Student: The target is a copper-binding protein from Rheinheimera, possibly just one domain of it: MSKTLGLMLLLSCSSANAMPHDAVNHAAHSAVAQTANAAQQKTTELTKATVRKIDLAQGKITLKHEAIKNIGMPPMTMVFKVADPAMLQGIALDDEVLFAAEKQDRKLLITVLEKQQKP

The starting nanobody, numbered sequentially, is: QVQLQESGGGLVQPGGSLRLSCAASGSTSSILFIGWYRQVPGKERELVATIHRGGGTYFADSARGRFTISRGNAKNTVYLQMNNLKPEDTAVYYCWSIVDPEDPSGTWGQGTQVTVSS

Tutor: All structures and binding effects here are computed estimates that no experiment has checked.

Student: Does changing the binder's Tyr58 to Ile compromise recognition of the target?

Tutor: No, predicted recognition is about the same, so the starting sequence remains the working design. Tyr58, in CDR2, rests against the target's Ala67, Pro74 and Pro75. Ile meets the target's Gly72 instead, and the binder shifts, trading several contacts for others that may compensate.

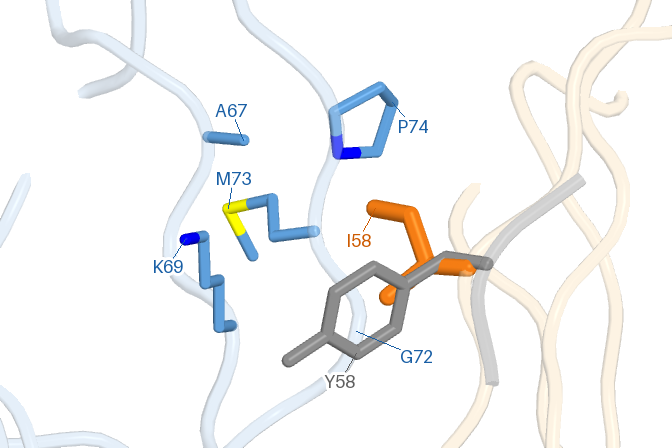
Tyr58 to Ile near the target's Gly72 and Pro74, with the old binder overlaid on the new pose, the old side chain gray, the new orange and target residues blue. Each close-up shows one of several predicted models, with close polar atoms joined by dashes; some don't hold up in repeat predictions, and the text doesn't count them.

Student: Is Tyr58 to Gly harmful or helpful?

Tutor: Very harmful, apparently: the model finds no convincing binding arrangement. Unlike Ile, Gly has no side chain to replace the ring's packing, which may explain the difference.

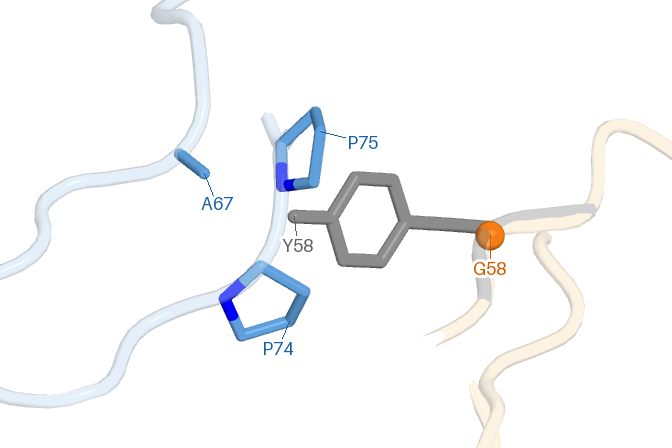
Tyr58 to Gly, overlaid on the earlier pose beside the target's Ala67, Pro74 and Pro75.

Student: Evaluate Asp103 to Lys: better binder, worse binder, or equivalent?

Tutor: A far worse binder is predicted, with no reliable placement. Asp103, in CDR3, forms a salt bridge with the target's Arg106. Lys would plausibly turn that attraction into repulsion.

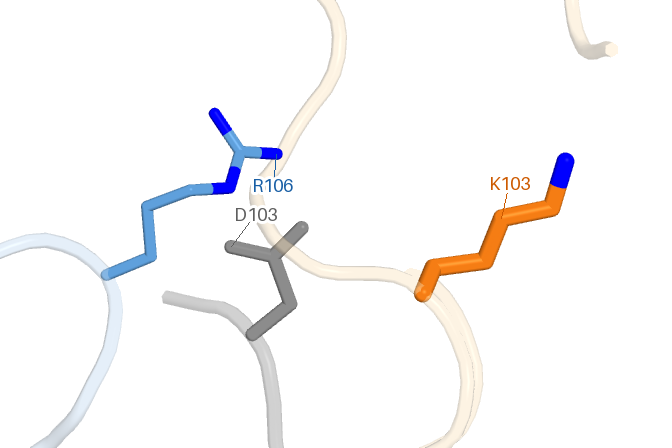
Asp103 to Lys, overlaid on the earlier pose beside the target's Arg106.

Student: Do Asp103 to Thr and Ser105 to Met together compromise recognition?

Tutor: Yes, predicted recognition suffers, and the pose is uncertain. Thr cannot keep the salt bridge to the target's Arg106, while Met adds bulk where Ser only grazes that arginine. Either substitution could be responsible.

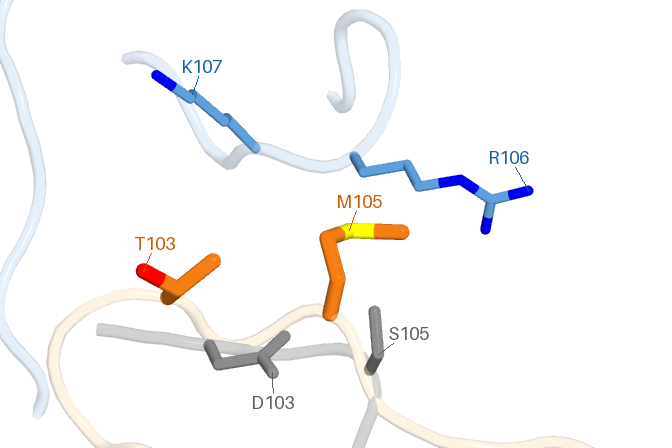
Asp103 to Thr and Ser105 to Met near the target's Arg106 and Lys107.

Student: Is Asp100 to Pro harmful or helpful?

Tutor: Very harmful, it seems, with no dependable complex modelled. Asp100 only brushes the target's Met78, so contacts don't explain this. Proline restricts the backbone and might distort CDR3.

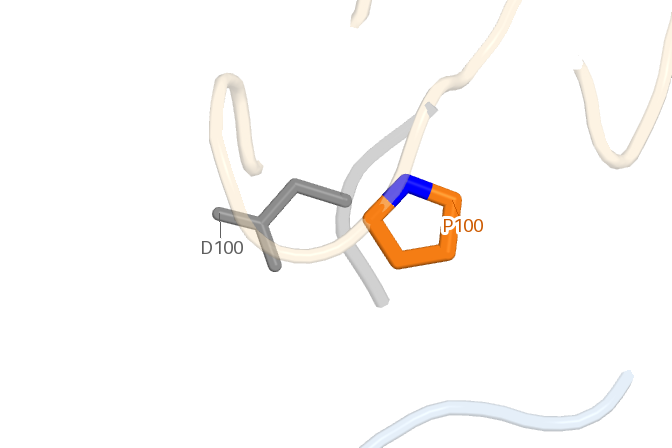
Asp100 to Pro, overlaid on the earlier pose, with no target residue close enough to draw.

Student: How do Pro101 to Met and Glu102 to Trp compare with the working design?

Tutor: They give a far worse predicted binder, whose position is unresolved. Pro101 lies against Met78 and Val79 on a target strand and makes a backbone-to-backbone hydrogen bond with Val79. Glu102 also touches that valine and forms a salt bridge with the target's Lys60. The pair may disturb both loop shape and charge pairing.

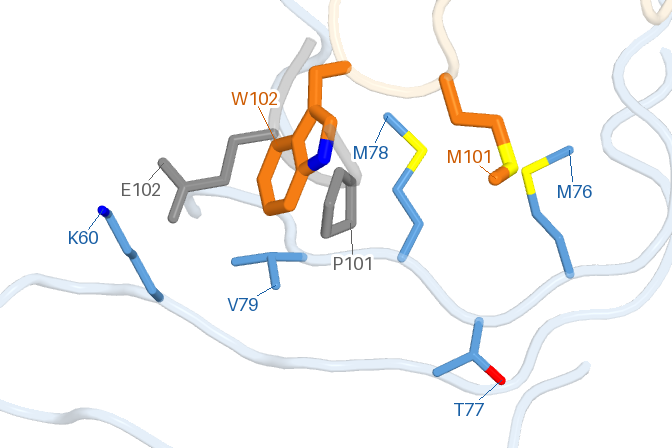
Pro101 to Met and Glu102 to Trp near the target's Lys60, Met78 and Val79.

Student: Does His52 to Tyr compromise recognition?

Tutor: No, predicted recognition improves, and this becomes the working design. Both CDR2 side chains hydrogen-bond to the backbone of the target's Pro75, but His leans on the target's Met76, whereas Tyr leans on Pro75 itself. Aromatic rings pack well against proline, which may help. The binder's Tyr37, Trp96 and Asp103 also gain packing against the target's Gly72, Met73 and Arg106, respectively.

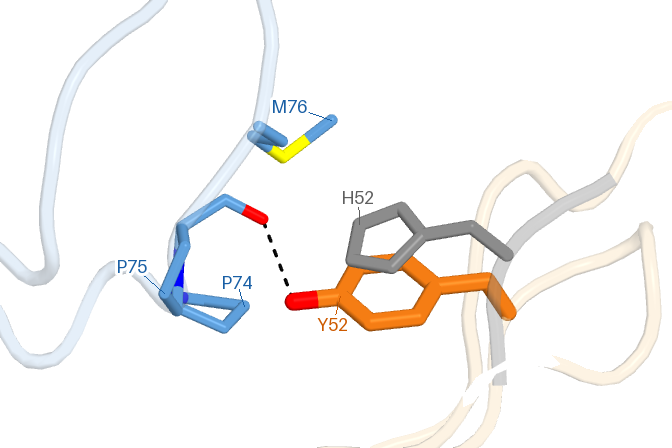
His52 to Tyr beside the target's Pro74, Pro75 and Met76.

Student: Is Glu102 to Trp, on its own, harmful or helpful?

Tutor: Very harmful in this design, apparently, and no credible pose emerges. Trp gives up the salt bridge to the target's Lys60 and, in this setting, seems to find nothing to replace it.

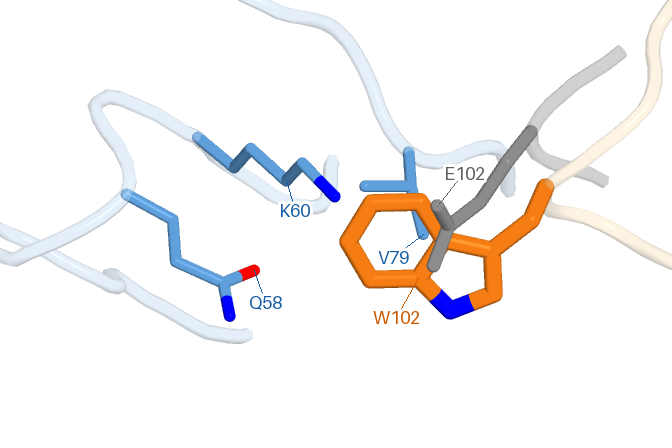
Glu102 to Trp near the target's Gln58, Lys60 and Val79.

Student: Evaluate Leu32 to Ile with Ile98 to Ser: better, worse, or equivalent?

Tutor: Far worse by prediction, without a trustworthy placement. Leu32 in CDR1 contacts the target's Met76, and Ile98 in CDR3 contacts its Met73. Methionines suit nonpolar partners, so small, polar Ser is a reasonable suspect, though the altered branching at 32 could matter too.

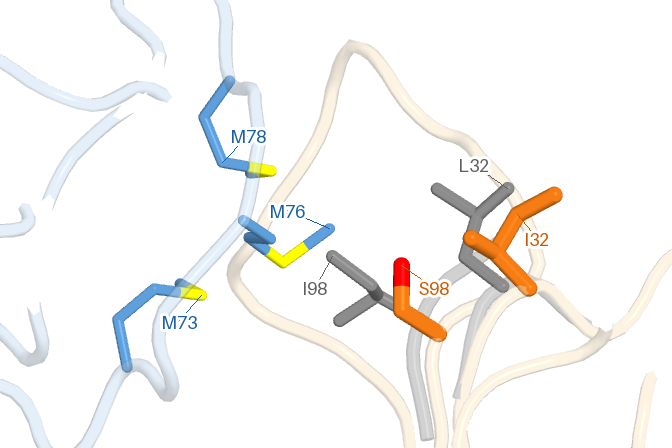
Leu32 to Ile and Ile98 to Ser, overlaid on the earlier pose near the target's Met73, Met76 and Met78.

Student: Do Tyr52 to Asp and Tyr58 to Ala compromise recognition?

Tutor: Yes, severely in the model, which cannot place the binder with confidence. Both tyrosines rest on the target's Pro75, with Tyr58 also covering its Ala67. Removing both rings probably leaves that nonpolar patch poorly covered.

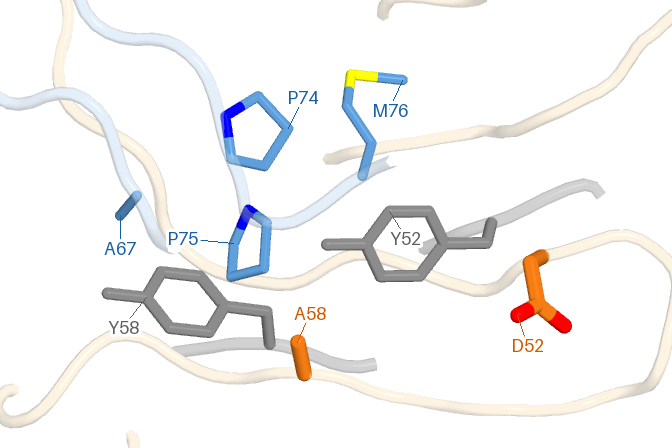
Tyr52 to Asp and Tyr58 to Ala near the target's Ala67, Pro74 and Pro75.

Student: Is Glu102 to Leu harmful or helpful?

Tutor: Very harmful, the prediction suggests, and the pose is unreliable. Leu could in principle pack against the target's Val79, but it has no charge to offer Lys60.

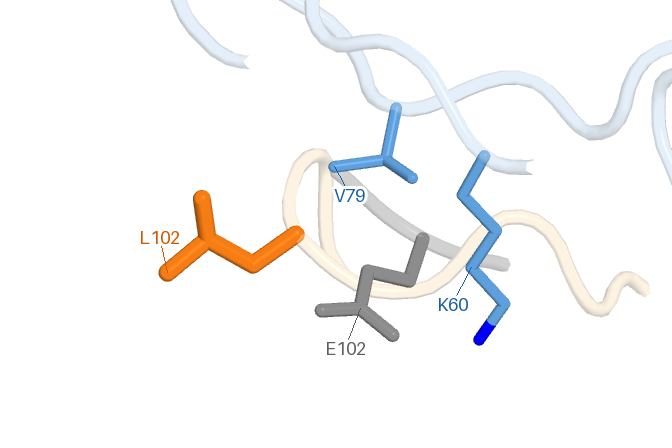
Glu102 to Leu beside the target's Lys60 and Val79.

Student: Do Pro104 to Arg and Ser105 to Tyr make a better, worse or equivalent binder?

Tutor: A far worse one is expected, with no settled arrangement. Pro104 nestles among the target's Lys103, Arg106, Lys107 and Leu108, with a backbone hydrogen bond to Lys103, while Ser105 makes only glancing contact. Arg would bring positive charge into a positive patch, and Tyr might crowd it, but their effects can't be separated.

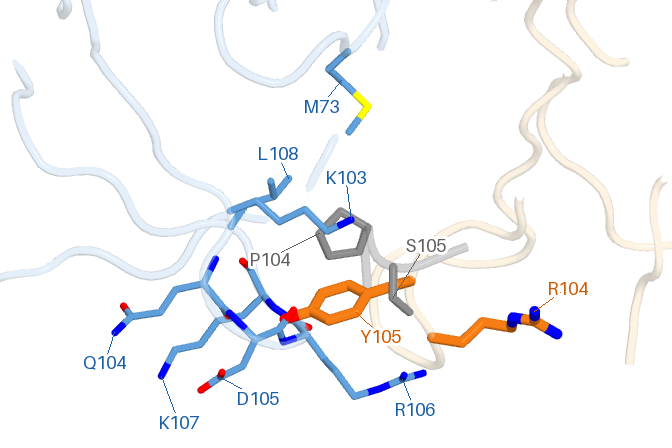
Pro104 to Arg and Ser105 to Tyr, overlaid on the earlier pose near the target's Lys103, Arg106, Lys107 and Leu108.

Student: Do Phe33 to Tyr and Tyr58 to Glu compromise recognition?

Tutor: Yes, predicted recognition weakens. Phe33, in CDR1, contacts the target's Met73, Pro74 and Met76, and Tyr keeps only Met76. Glu58 exchanges packing on the target's Ala67 and Pro75 for a hydrogen bond to its Thr77. The binder shifts, and its framework residues Tyr37 and Leu47 lose their hold on the target's Gly72 and Pro74. The new contacts apparently fall short of compensating.

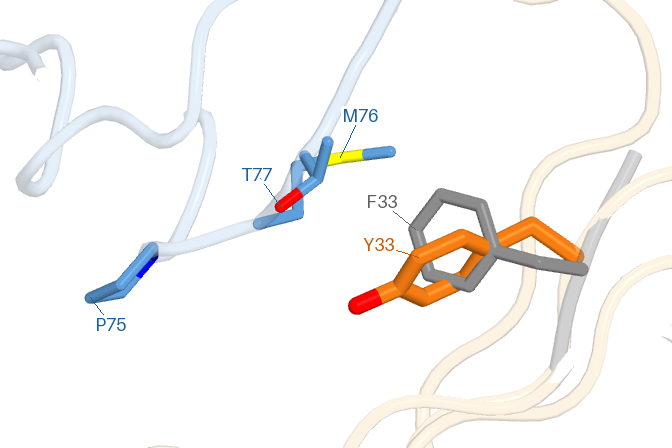
Phe33 to Tyr near the target's Pro75, Met76 and Thr77, with the old binder overlaid on the new pose.

Student: Is Glu102 to Gly harmful or helpful?

Tutor: Very harmful, apparently, with no believable complex predicted. Gly can neither pair with the target's Lys60 nor offer a side chain to its Val79, and it may loosen the loop.

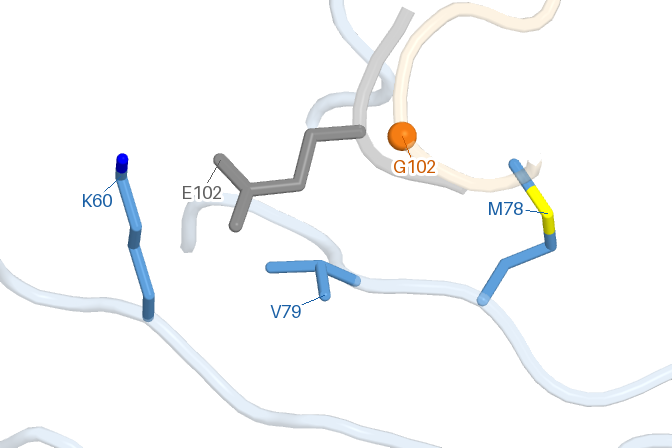
Glu102 to Gly near the target's Lys60, Met78 and Val79.

Student: Evaluate Phe33 to Ala: better, worse, or equivalent?

Tutor: A better predicted binder, and the new working design, now carrying Ala33 and Tyr52. The ring's packing on the target's Met73, Pro74 and Met76 shrinks to a light touch on Met76. The pose shifts, and the binder's Trp96 moves from Met73 to Pro74. Contacts alone don't explain the gain, but perhaps removing bulk lets the binder settle more comfortably.

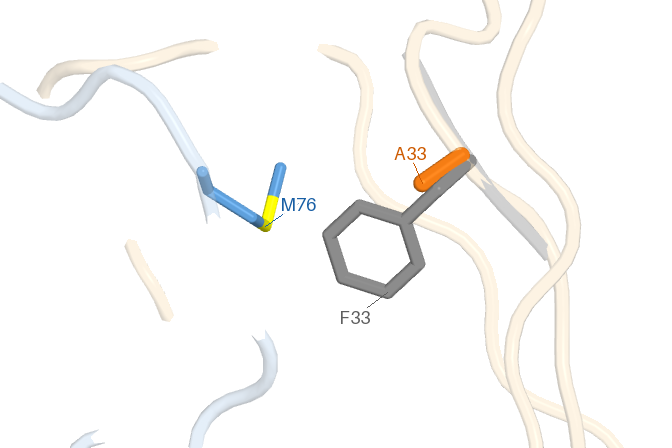
Phe33 to Ala beside the target's Met76, with the old binder overlaid on the new pose.

Student: Does Glu102 to Trp compromise recognition in this design?

Tutor: No, predicted recognition is essentially unaffected, and the working design keeps Glu. Trp loses the salt bridge but lies against the target's Lys60, Val79 and Lys107, and lysine's long carbon chain can suit an aromatic ring. The same substitution fared very badly with Phe33 present, so the salt bridge's importance seems to depend on the rest of the interface.

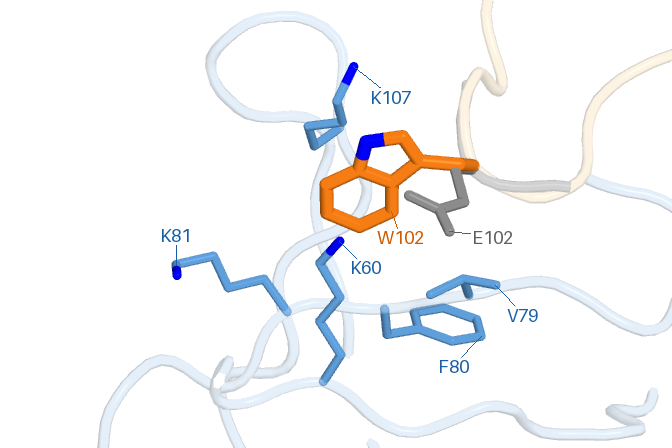
Glu102 to Trp near the target's Lys60, Val79 and Lys107.

Student: Are Pro101 to Asp and Ser105 to Leu harmful or helpful?

Tutor: Very harmful, according to the model. Asp101 retains the packing on the target's Met78 and the backbone bond to its Val79. Leu105 adds contact with the target's Lys103 and Arg106, but the binder's Pro104 slips off Arg106 and Lys107. These changes hardly explain so large a drop, though losing proline's rigidity might contribute.

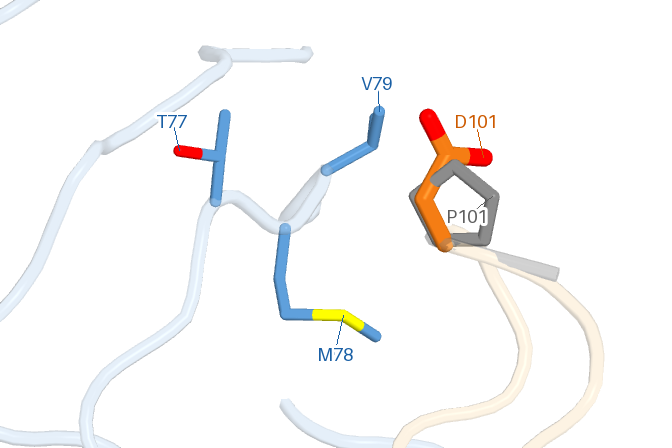
Pro101 to Asp beside the target's Thr77, Met78 and Val79.

Student: Evaluate Thr50 to Val with Ser105 to Asp: better, worse, or equivalent?

Tutor: A better binder is predicted, and both substitutions enter the working design. Val50, in CDR2, keeps Thr's contact with the target's Pro74 while replacing a hydroxyl with a methyl. Where Ser105 scarcely reaches the target's Arg106, Asp packs against it and forms salt bridges with both Arg106 and Lys103. That charge pairing is an appealing explanation, but neither substitution is tested alone.

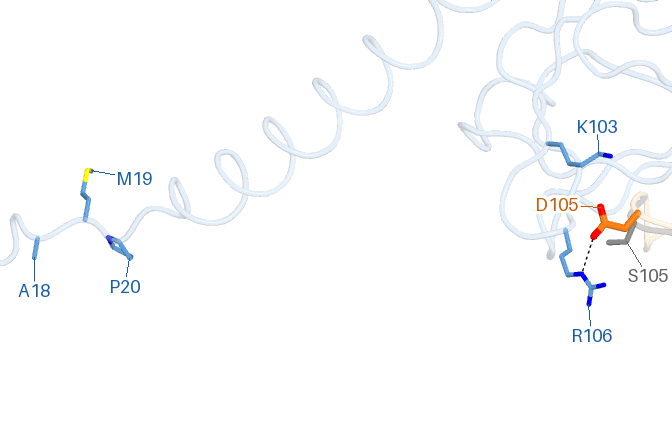
Ser105 to Asp near the target's Lys103 and Arg106.

Student: Which design is best overall?

Tutor: The one combining Phe33 to Ala, Thr50 to Val, His52 to Tyr and Ser105 to Asp. It has a confidently modelled interface and is predicted to bind far better than the start: QVQLQESGGGLVQPGGSLRLSCAASGSTSSILAIGWYRQVPGKERELVAVIYRGGGTYFADSARGRFTISRGNAKNTVYLQMNNLKPEDTAVYYCWSIVDPEDPDGTWGQGTQVTVSS

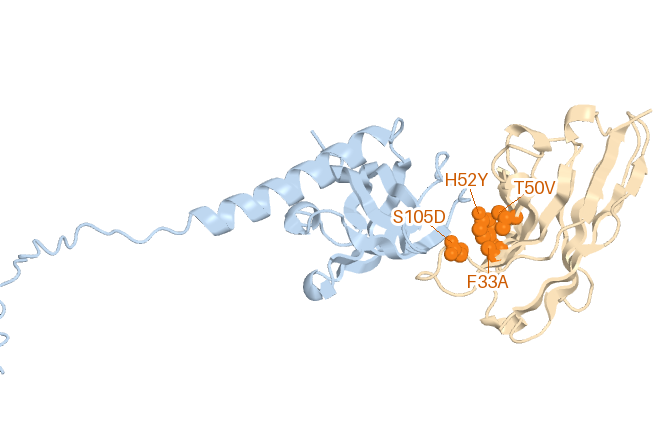
The final complex, with the target pale blue, the binder pale orange and side chains that differ from the start as orange spheres.

Student: What does this target want from a binder?

Tutor: The predictions favor aromatic and nonpolar cover for its Pro74 and Pro75 loop, supplied by the binder's Leu47, Val50, Tyr52, Tyr58 and Trp96, with Tyr37 and Tyr52 hydrogen-bonding to the loop's backbone. Position 33 does better with small Ala than with Phe.

In CDR3, they favor nonpolar Ile98 against the target's Met76 and Met78, Pro101 along its Val79 strand, and Pro104 beside its Leu108. Acidic side chains suit the target's positive residues: Glu102 for Lys60, and Asp105, alongside the retained Asp103, for the patch around Lys103 and Arg106. Trp can stand in at 102, but only once Ala33 is present.

The predictions argue against positive charge facing that patch, proline at 100 and stripping the side chain from 58. Designs that replace Pro101 or Pro104 also fare badly, though always with a second substitution that could share the blame.